Nanobody substitutions against an SH2 domain-containing protein

The target was an SH2 domain-containing protein from Euacanthomorphacea, possibly a single domain of it: MDREGMLVRSIYYGRIGSDATERLLERFGHDGSFLLRDSETVEGAYCLCVRKAPFVHTYRLIRSTEGWFLQDPGVRMQSFGTLERLIENYRRSCGSDVGVAPLTQPLDKTQLQYSSFGREFLYMEM

The starting nanobody, numbered sequentially rather than by an antibody scheme, was: QLQLVESGGGLVQAGGSLRLSCTASGSYSSAGWFRQGPGKEREFVASISRATGSIYYVDSVKGRFTISRDNAKNTLYLQMNSLKSEDTAVYYCAALSNGGDISVIHWGKGTRVTVSS

The two are predicted to dock like this:
Amino acid sequence: MDREGMLVRSIYYGRIGSDATERLLERFGHDGSFLLRDSETVEGAYCLCVRKAPFVHTYRLIRSTEGWFLQDPGVRMQSFGTLERLIENYRRSCGSDVGVAPLTQPLDKTQLQYSSFGREFLYMEM
Amino acid sequence: QLQLVESGGGLVQAGGSLRLSCTASGSYSSAGWFRQGPGKEREFVASISRATGSIYYVDSVKGRFTISRDNAKNTLYLQMNSLKSEDTAVYYCAALSNGGDISVIHWGKGTRVTVSS
């Protein structure tokens, strides 16, 4: 994670669960809000979590010898050298044909850390 | 493989009430009701978040429909009051599976609601 760009670091919430992720995205997000967390089931993998009302959609990101790719049955496999490039690709490609919910609003944890309510929420959930 | 079974649909006069039920075979994250009217696309009706308990409705049903959940029975309900002819549709239960890192939306087969004038 330290080798990723500013965007990825700002939306990486570490080892939080799916319930905390839904609470974060519902409480502090809007449609298109997204964040990154550790996979609960696959060591070394991450989850890209995206709010598209009424649901939070979760996509697993897997490291392979060819790079990072998004593991989803409805999404064409494509590898990227960094998570930043992967996320930028799906932000540019957002819409009908890609199979990934729109990624329009990064849920920046540093902005949540500036409010007392946001800090309290993160402390309780993280 | 999460299975959703809806029940409670039927024929009802305008102004009447029905209660729909959706029983899930396993745990799920969030769930809701959608409907598809004749010649229309499937549209959102109501949902309840598992994580927060937050409840959402489409504007056309606010004040008339109430979504609720019985966690002990793994059952989602939609109480529909003051029914109108435009509420005629096949109603679908939808839920996200709770397991793992990949969201899968599961759909029921639907239950038909017909509102007669």

All structures and outcomes here were computed predictions, and none was measured in an assay.

The first mutant carried S49K, in the binder's CDR2 loop, where serine had only grazed target Glu22 and Glu26. With this substitution included, the binder was predicted to underperform the starting design, which remained the reference. No reliable pose emerged, so contacts could not explain the loss. Lysine may have been too long for the site, despite the acidic residues nearby.

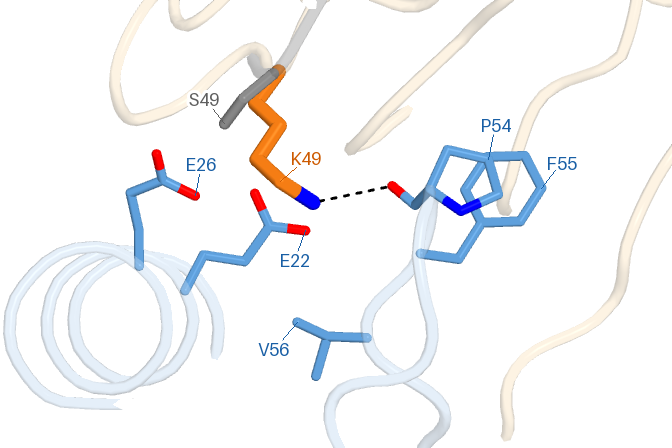
S49K near target Glu22, Glu26 and Phe55, with the old side chain gray, the new one orange and target residues blue. Here and below, any dashes link polar atoms that lie close in one sampled model; the discussion ignores those that don't recur across predictions.

D101G removed a CDR3 aspartate that formed a salt bridge with target Arg60, lay against Cys47, and hydrogen-bonded to Ser39, Thr41 and the Glu40 backbone. It was predicted to be a large setback. The mutant could not be placed with confidence, but glycine had no side chain to offer this polar pocket, which probably cost the loop an anchor.

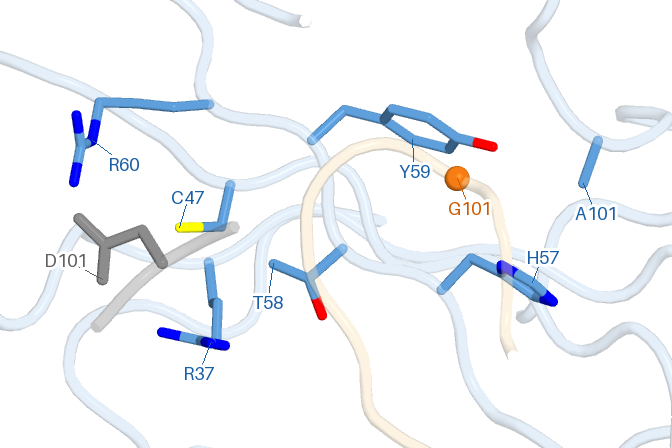
D101G laid onto the earlier design's pose, near target Arg37, Cys47 and Arg60.

A51D replaced a CDR2 alanine that rested on Asp19 and Glu22 of the target's helix. Carrying it, the binder was expected to attach far less firmly. There was no dependable pose to inspect. A larger side chain probably fitted poorly so close to the helix, and placing an acid beside other acids may have added repulsion.

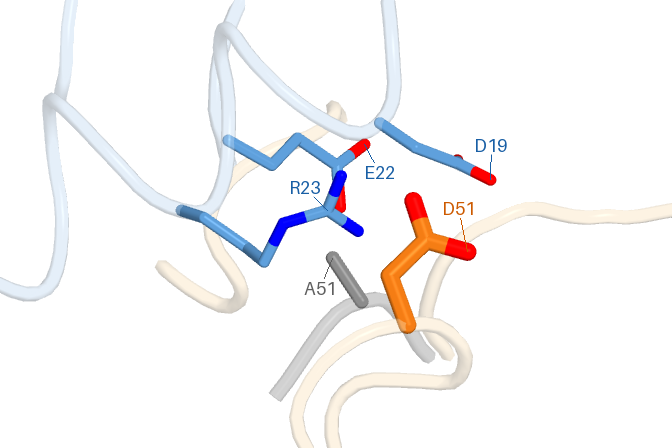
A51D laid onto the earlier design's pose, beside target Asp19, Glu22 and Arg23.

L96N changed a CDR3 leucine that lay against target Phe55. The mutant was predicted to outbind the reference, and took its place. Asn96 kept the Phe55 contact and added a hydrogen bond to the backbone of target Val56, while binder Tyr56 and Ile105 gained contact with target Glu26 and His57, respectively. The amide probably helped by satisfying a backbone group on the target's strand, which leucine's side chain could not do.

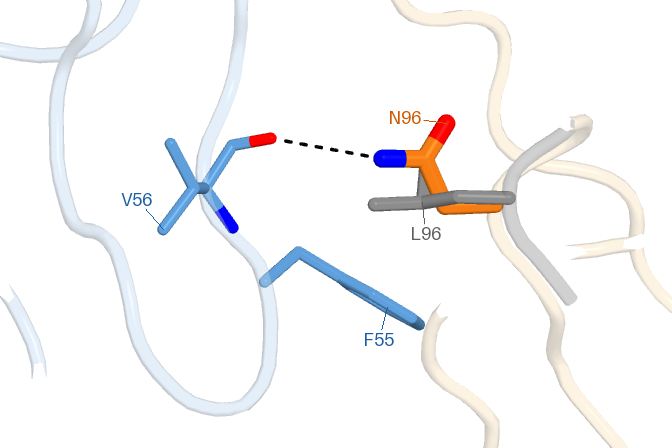
L96N beside target Phe55 and Val56.

S29G+R50K altered a CDR1 serine that by then only brushed target Glu22, and a CDR2 arginine that formed a salt bridge with target Asp19. The pair was modelled as a large improvement, and joined L96N in the reference. Lys50 preserved the salt bridge, Gly29 made no lasting contact, and binder Ser54 lost a hydrogen bond to target Glu26. These contacts did not explain the gain. Glycine may have eased the loop's conformation, or lysine may have fitted better, but neither could be credited alone.

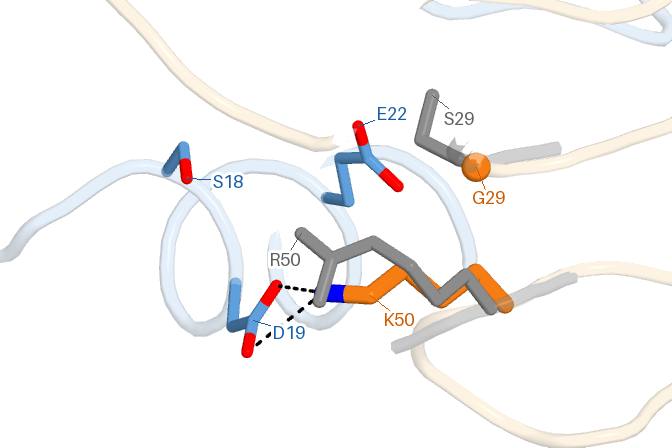
S29G+R50K near target Ser18, Asp19 and Glu22.

N96K+D101S changed both the asparagine bonded to the target's Val56 backbone and the aspartate held among target Ser39, Thr41 and Arg60. With the two together, predicted attachment was much weaker. Lys96 retained the asparagine's contacts and added a salt bridge to target Glu22, but Ser101 only skimmed target Thr58 and Arg60. Losing the aspartate's network probably outweighed the new bridge, in line with D101G, although lysine could have carried a cost of its own.

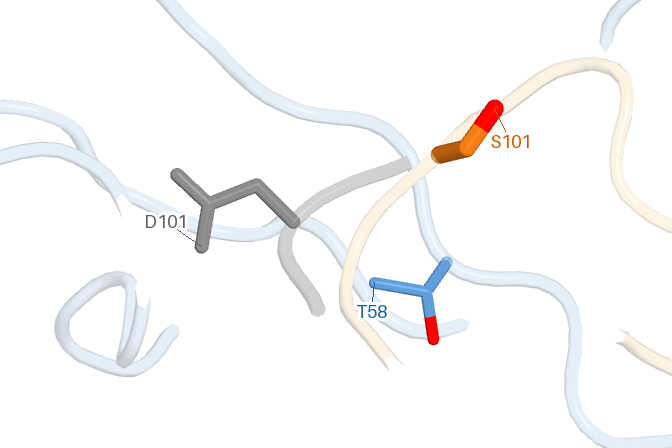
D101S near target Thr58, with the old binder laid onto the new pose.

K50R+S103Y restored arginine opposite target Asp19 and replaced a CDR3 serine that lay along target His57 and Thr58, hydrogen-bonding to the Val56 and Thr58 backbone. As long as both were included, the binder was expected to fall far short of the reference. Arg50 kept the salt bridge. Tyr103 reached target Ser18 but gave up the backbone bonds, and binder Asn96 lost its bond to target Val56. The bulky ring probably disturbed the pairing of CDR3 with the target's strand, though the reversion may also have contributed.

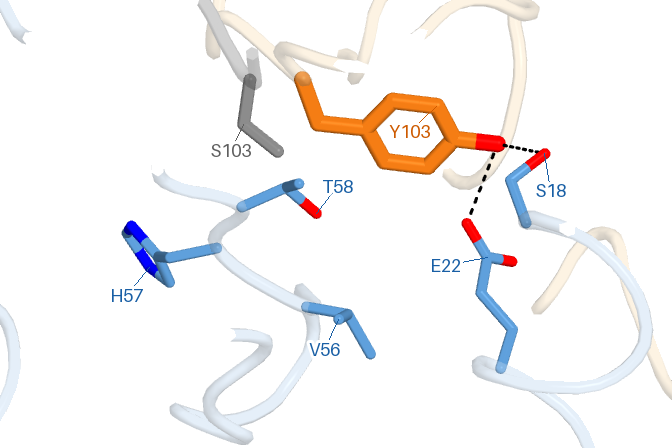
S103Y among target Ser18, Val56, His57 and Thr58.

S47T+I102V enlarged a serine just before CDR2 that touched target Pro54, and shortened a CDR3 isoleucine that leaned on target Arg60. The computed result was a severe setback. Both new residues kept those partners, and binder Asp101 even gained a bond to the target's Thr41 backbone. The contacts therefore offered no clear explanation, and no way to divide the blame.

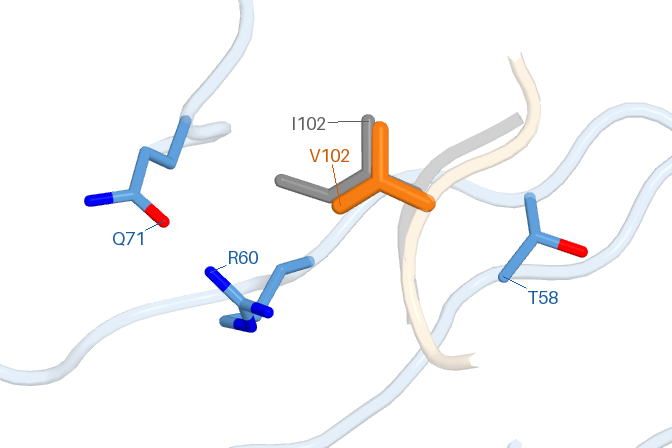
I102V near target Thr58, Arg60 and Gln71.

S103D put an acid in place of the binder serine paired with the target's strand from Val56 to Thr58. Carrying it, the binder was predicted to hold less firmly. Asp103 kept the main-chain bond to target Thr58 but lost the serine's other hydrogen bonds and its close packing. A likely reason was that a small hydroxyl could tuck against the strand and donate a hydrogen bond, whereas a carboxylate could only accept.

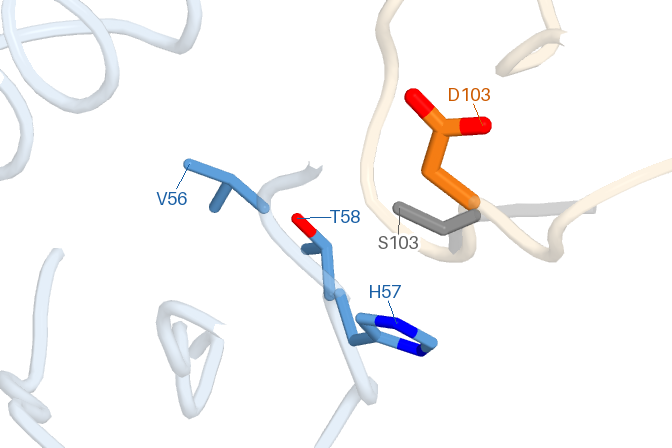
S103D alongside target Val56, His57 and Thr58.

T52V exchanged a hydroxyl for a methyl group in CDR2, where threonine sat against target Arg23 and Glu26 and hydrogen-bonded to the latter. With valine there, the binder was predicted to underperform the reference by a wide margin. Val52 touched the same residues without the hydrogen bond. Since the shape had hardly changed, the loss pointed to the hydroxyl as an important partner for the target's glutamate.

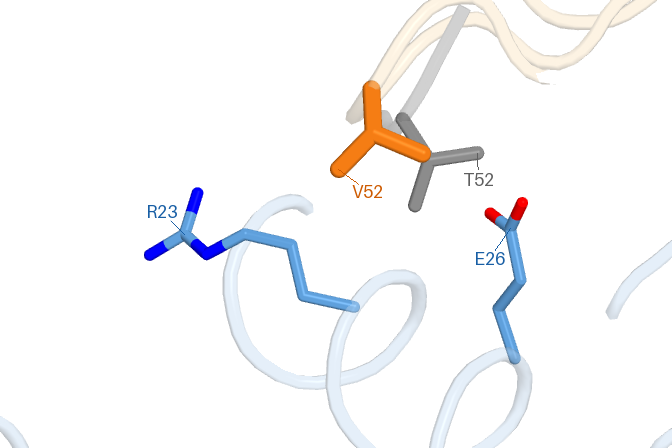
T52V beside target Arg23 and Glu26.

S49R replaced a CDR2 serine that, in this reference, hydrogen-bonded to target Glu26. It was modelled as a major step backward. Arg49 formed a salt bridge with target Glu26 and bonded to the Pro54 backbone, but also approached the like charge of target Arg51. Binder Ser103 lost a bond to the target's Thr58 backbone, and binder Ile105 came off target His57. Together with S49K, this suggested that a long, positive side chain disturbed more than it added here.

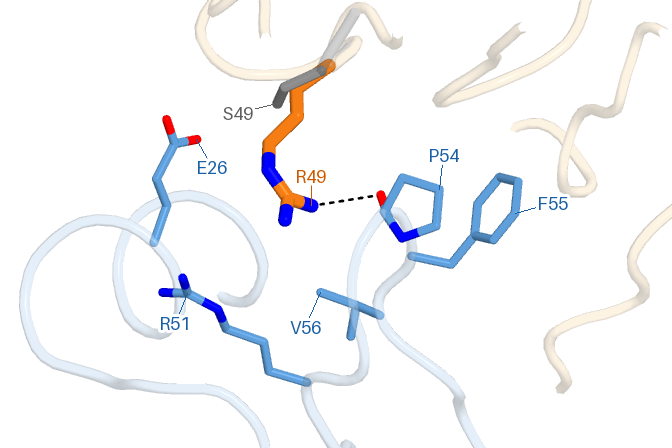
S49R among target Glu26, Arg51 and Pro54.

A51Y introduced an aromatic ring where the binder's alanine now nestled against target Glu22 and Arg23. The mutant was expected to grip the target much less firmly. Tyr51 contacted target Asp19 and Glu22, but binder Lys50 lost its salt bridge to Asp19, and binder Ser30 lost contact with target Phe55. The ring probably needed more room than the helix allowed, displacing nearby interactions.

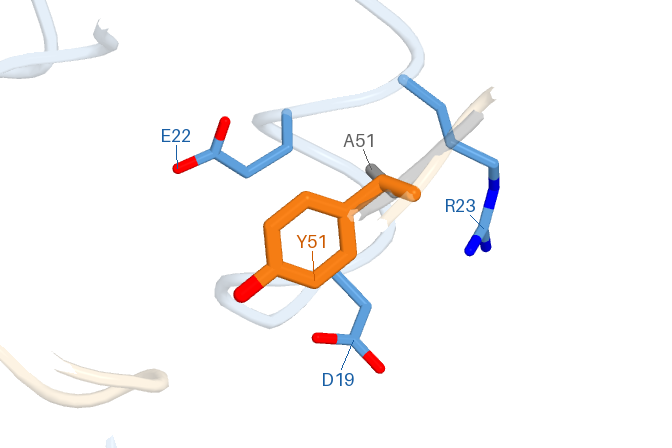
A51Y beside target Asp19, Glu22 and Arg23.

Y56F+I102A changed a tyrosine just after CDR2, which lightly touched target Glu26, and the isoleucine resting on target Arg60. With both included, predicted binding tracked the reference closely, and neither was carried forward. Phe56 settled against target Glu26 and binder Ala51 gained contact with target Asp19, while Ala102 left Arg60 and only grazed target Thr58. Either the isoleucine's packing was dispensable or the gains offset its loss. This hinted, without proving it, that S47T had been the costly part of S47T+I102V.

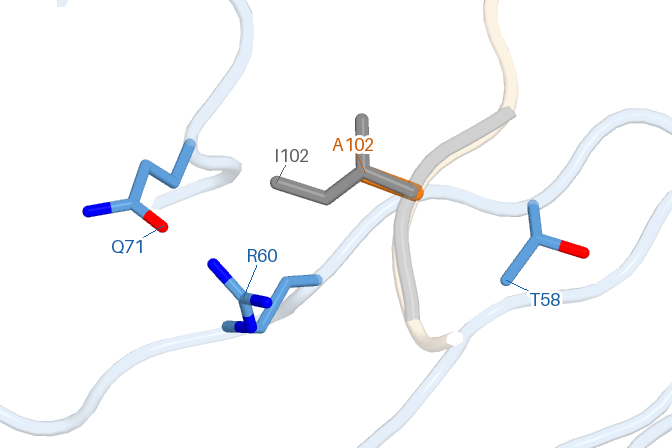
I102A near target Thr58, Arg60 and Gln71.

Y56L+S103T replaced the same tyrosine near target Glu26 and added a methyl group to the serine lying along target Val56 to Thr58. The combination was predicted to be a setback. Leu56 made only glancing contact with target Ala53. Thr103 kept the backbone hydrogen bonds but no longer packed against target Thr58, and binder Asn96 lost its bond to target Val56. Branching may have crowded the strand pairing, though the leucine's share remained unknown.

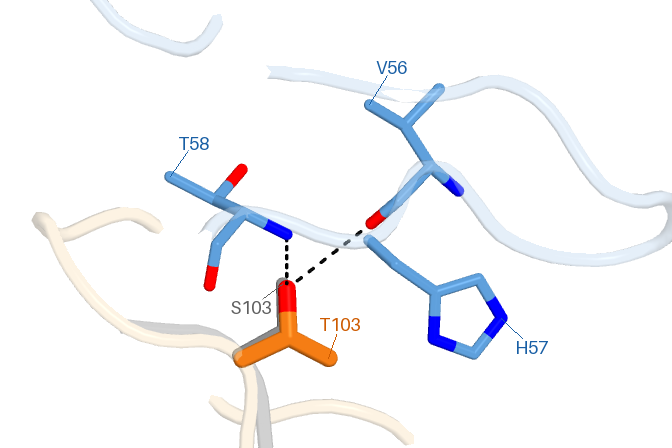
S103T alongside target Val56, His57 and Thr58.

D101V put a hydrophobic side chain in place of the aspartate that engaged target Ser39, Thr41 and Arg60. Carrying it, the binder was computed to attach far more weakly. Val101 still touched Arg60 but made none of the polar interactions. Binder Gly100 also lost its backbone bond to target Arg37, and binder Ser103 lost a bond to target Thr58. The carboxylate thus appeared to hold the neighbouring stretch of CDR3 in position as well.

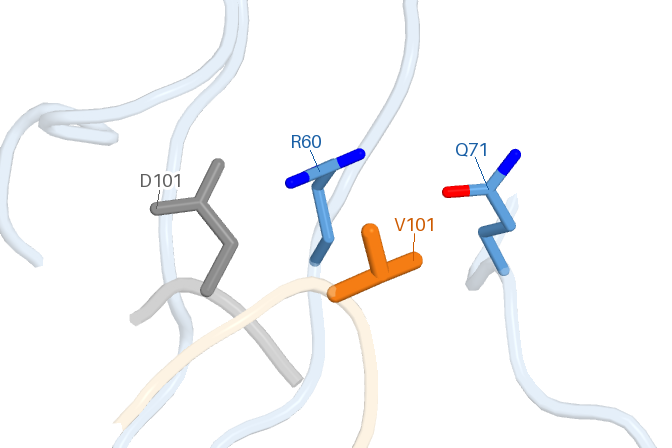
D101V near target Arg60 and Gln71, with the old binder laid onto the new pose.

I105M changed an isoleucine late in CDR3 that lay across target Phe55 and His57. With methionine included, the binder was expected to trail the reference badly. Met105 reached both rings, yet binder Phe34 parted from target Pro54, binder Thr52 parted from target Arg23, and binder Ser103 lost its bond to the target's Val56 backbone. The longer, more flexible side chain may have shifted how the whole nanobody sat.

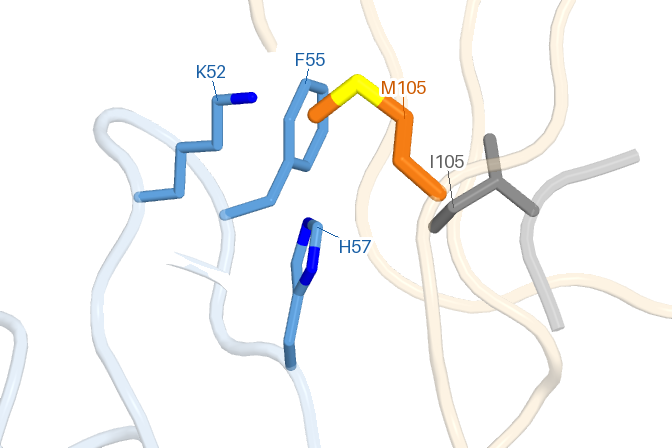
I105M near target Lys52, Phe55 and His57.

A51Q placed a long, neutral amide where the binder's alanine met target Glu22 and Arg23. The prediction was a setback. Gln51 hydrogen-bonded to target Asp19 and Glu22, but binder Lys50 lost its salt bridge, and binder Ser30 and Thr52 lost contact with target Phe55 and Arg23, respectively. With acidic, aromatic and amide replacements all disfavored, size seemed the common problem. Glutamine's new bonds may have explained why its penalty was the mildest.

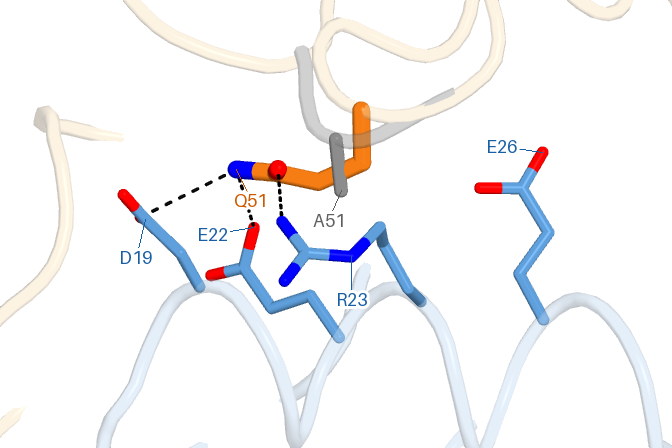
A51Q among target Asp19, Glu22, Arg23 and Glu26.

G99K+D101S replaced a CDR3 glycine that scarcely reached target Ser18, along with the aspartate bridged to target Arg60. Carrying both, the binder was predicted to attach much less firmly. Lys99 found no stable partner. Ser101 hydrogen-bonded to target Thr41 and the Glu40 backbone but could not replace the salt bridge, and binder Asn96, Gly100 and Ser103 lost bonds to target Val56, Arg37 and Thr58, respectively. The missing carboxylate was again the likely cause, although removing glycine may also have strained the loop.

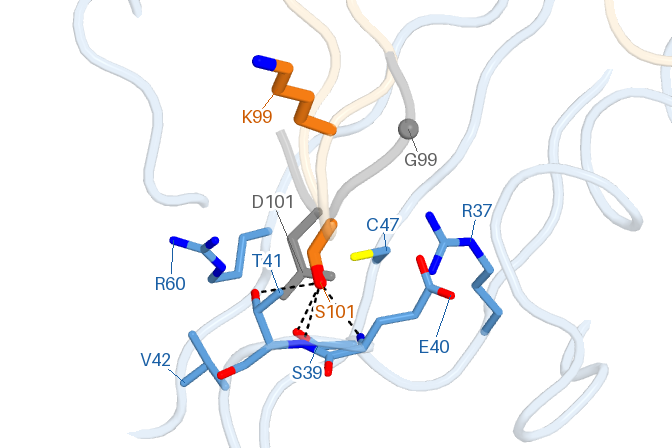
G99K+D101S with target Arg37, Ser39, Glu40, Thr41 and Arg60.

The best design overall carried S29G+R50K+L96N and was predicted to bind far better than the start, with moderate confidence in its modelled interface: QLQLVESGGGLVQAGGSLRLSCTASGSYGSAGWFRQGPGKEREFVASISKATGSIYYVDSVKGRFTISRDNAKNTLYLQMNSLKSEDTAVYYCAANSNGGDISVIHWGKGTRVTVSS

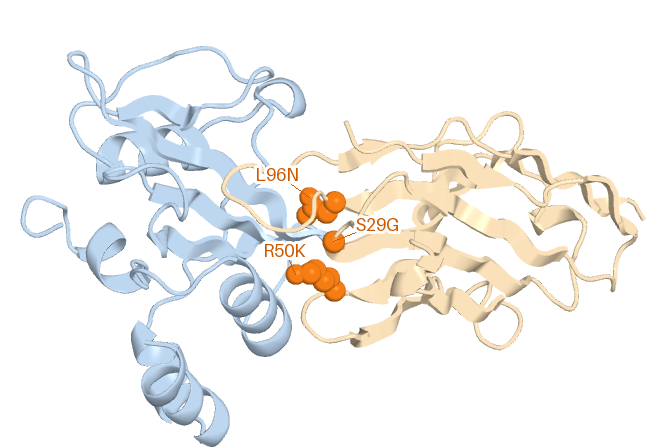
The final complex, with the target pale blue, the binder pale orange and the side chains changed by S29G+R50K+L96N as orange spheres.

The predictions favored a binder whose CDR3 paired with the target's strand from Val56 to Thr58 and set Asp101 among target Ser39, Thr41 and Arg60. Every mutant lacking that aspartate fared far worse. Along the strand, the preferred binder residues were a small, hydroxyl-bearing Ser103, an Asn96 able to bond to the backbone, and a branched, hydrophobic Ile105 over target Phe55 and His57. Binder Phe34 and Phe44 covered the adjoining patch at target Pro54, although neither was varied.

Against the target's helix, the predictions favored compact CDR2 side chains, with alanine at binder position 51 and the hydroxyls of Ser49 and Thr52 facing target Glu26. Binder Lys50, opposite target Asp19, and Gly29 were supported only as a pair, while positions 56 and 102 tolerated a joint change to phenylalanine and alanine. The predictions argued against long positive side chains at binder position 49, extra bulk at 51 or 103, loss of the hydroxyl at 52, methionine at 105, and S47T+I102V. New salt bridges and hydrogen bonds were generally not worth having when they displaced the contacts already holding the strand and helix.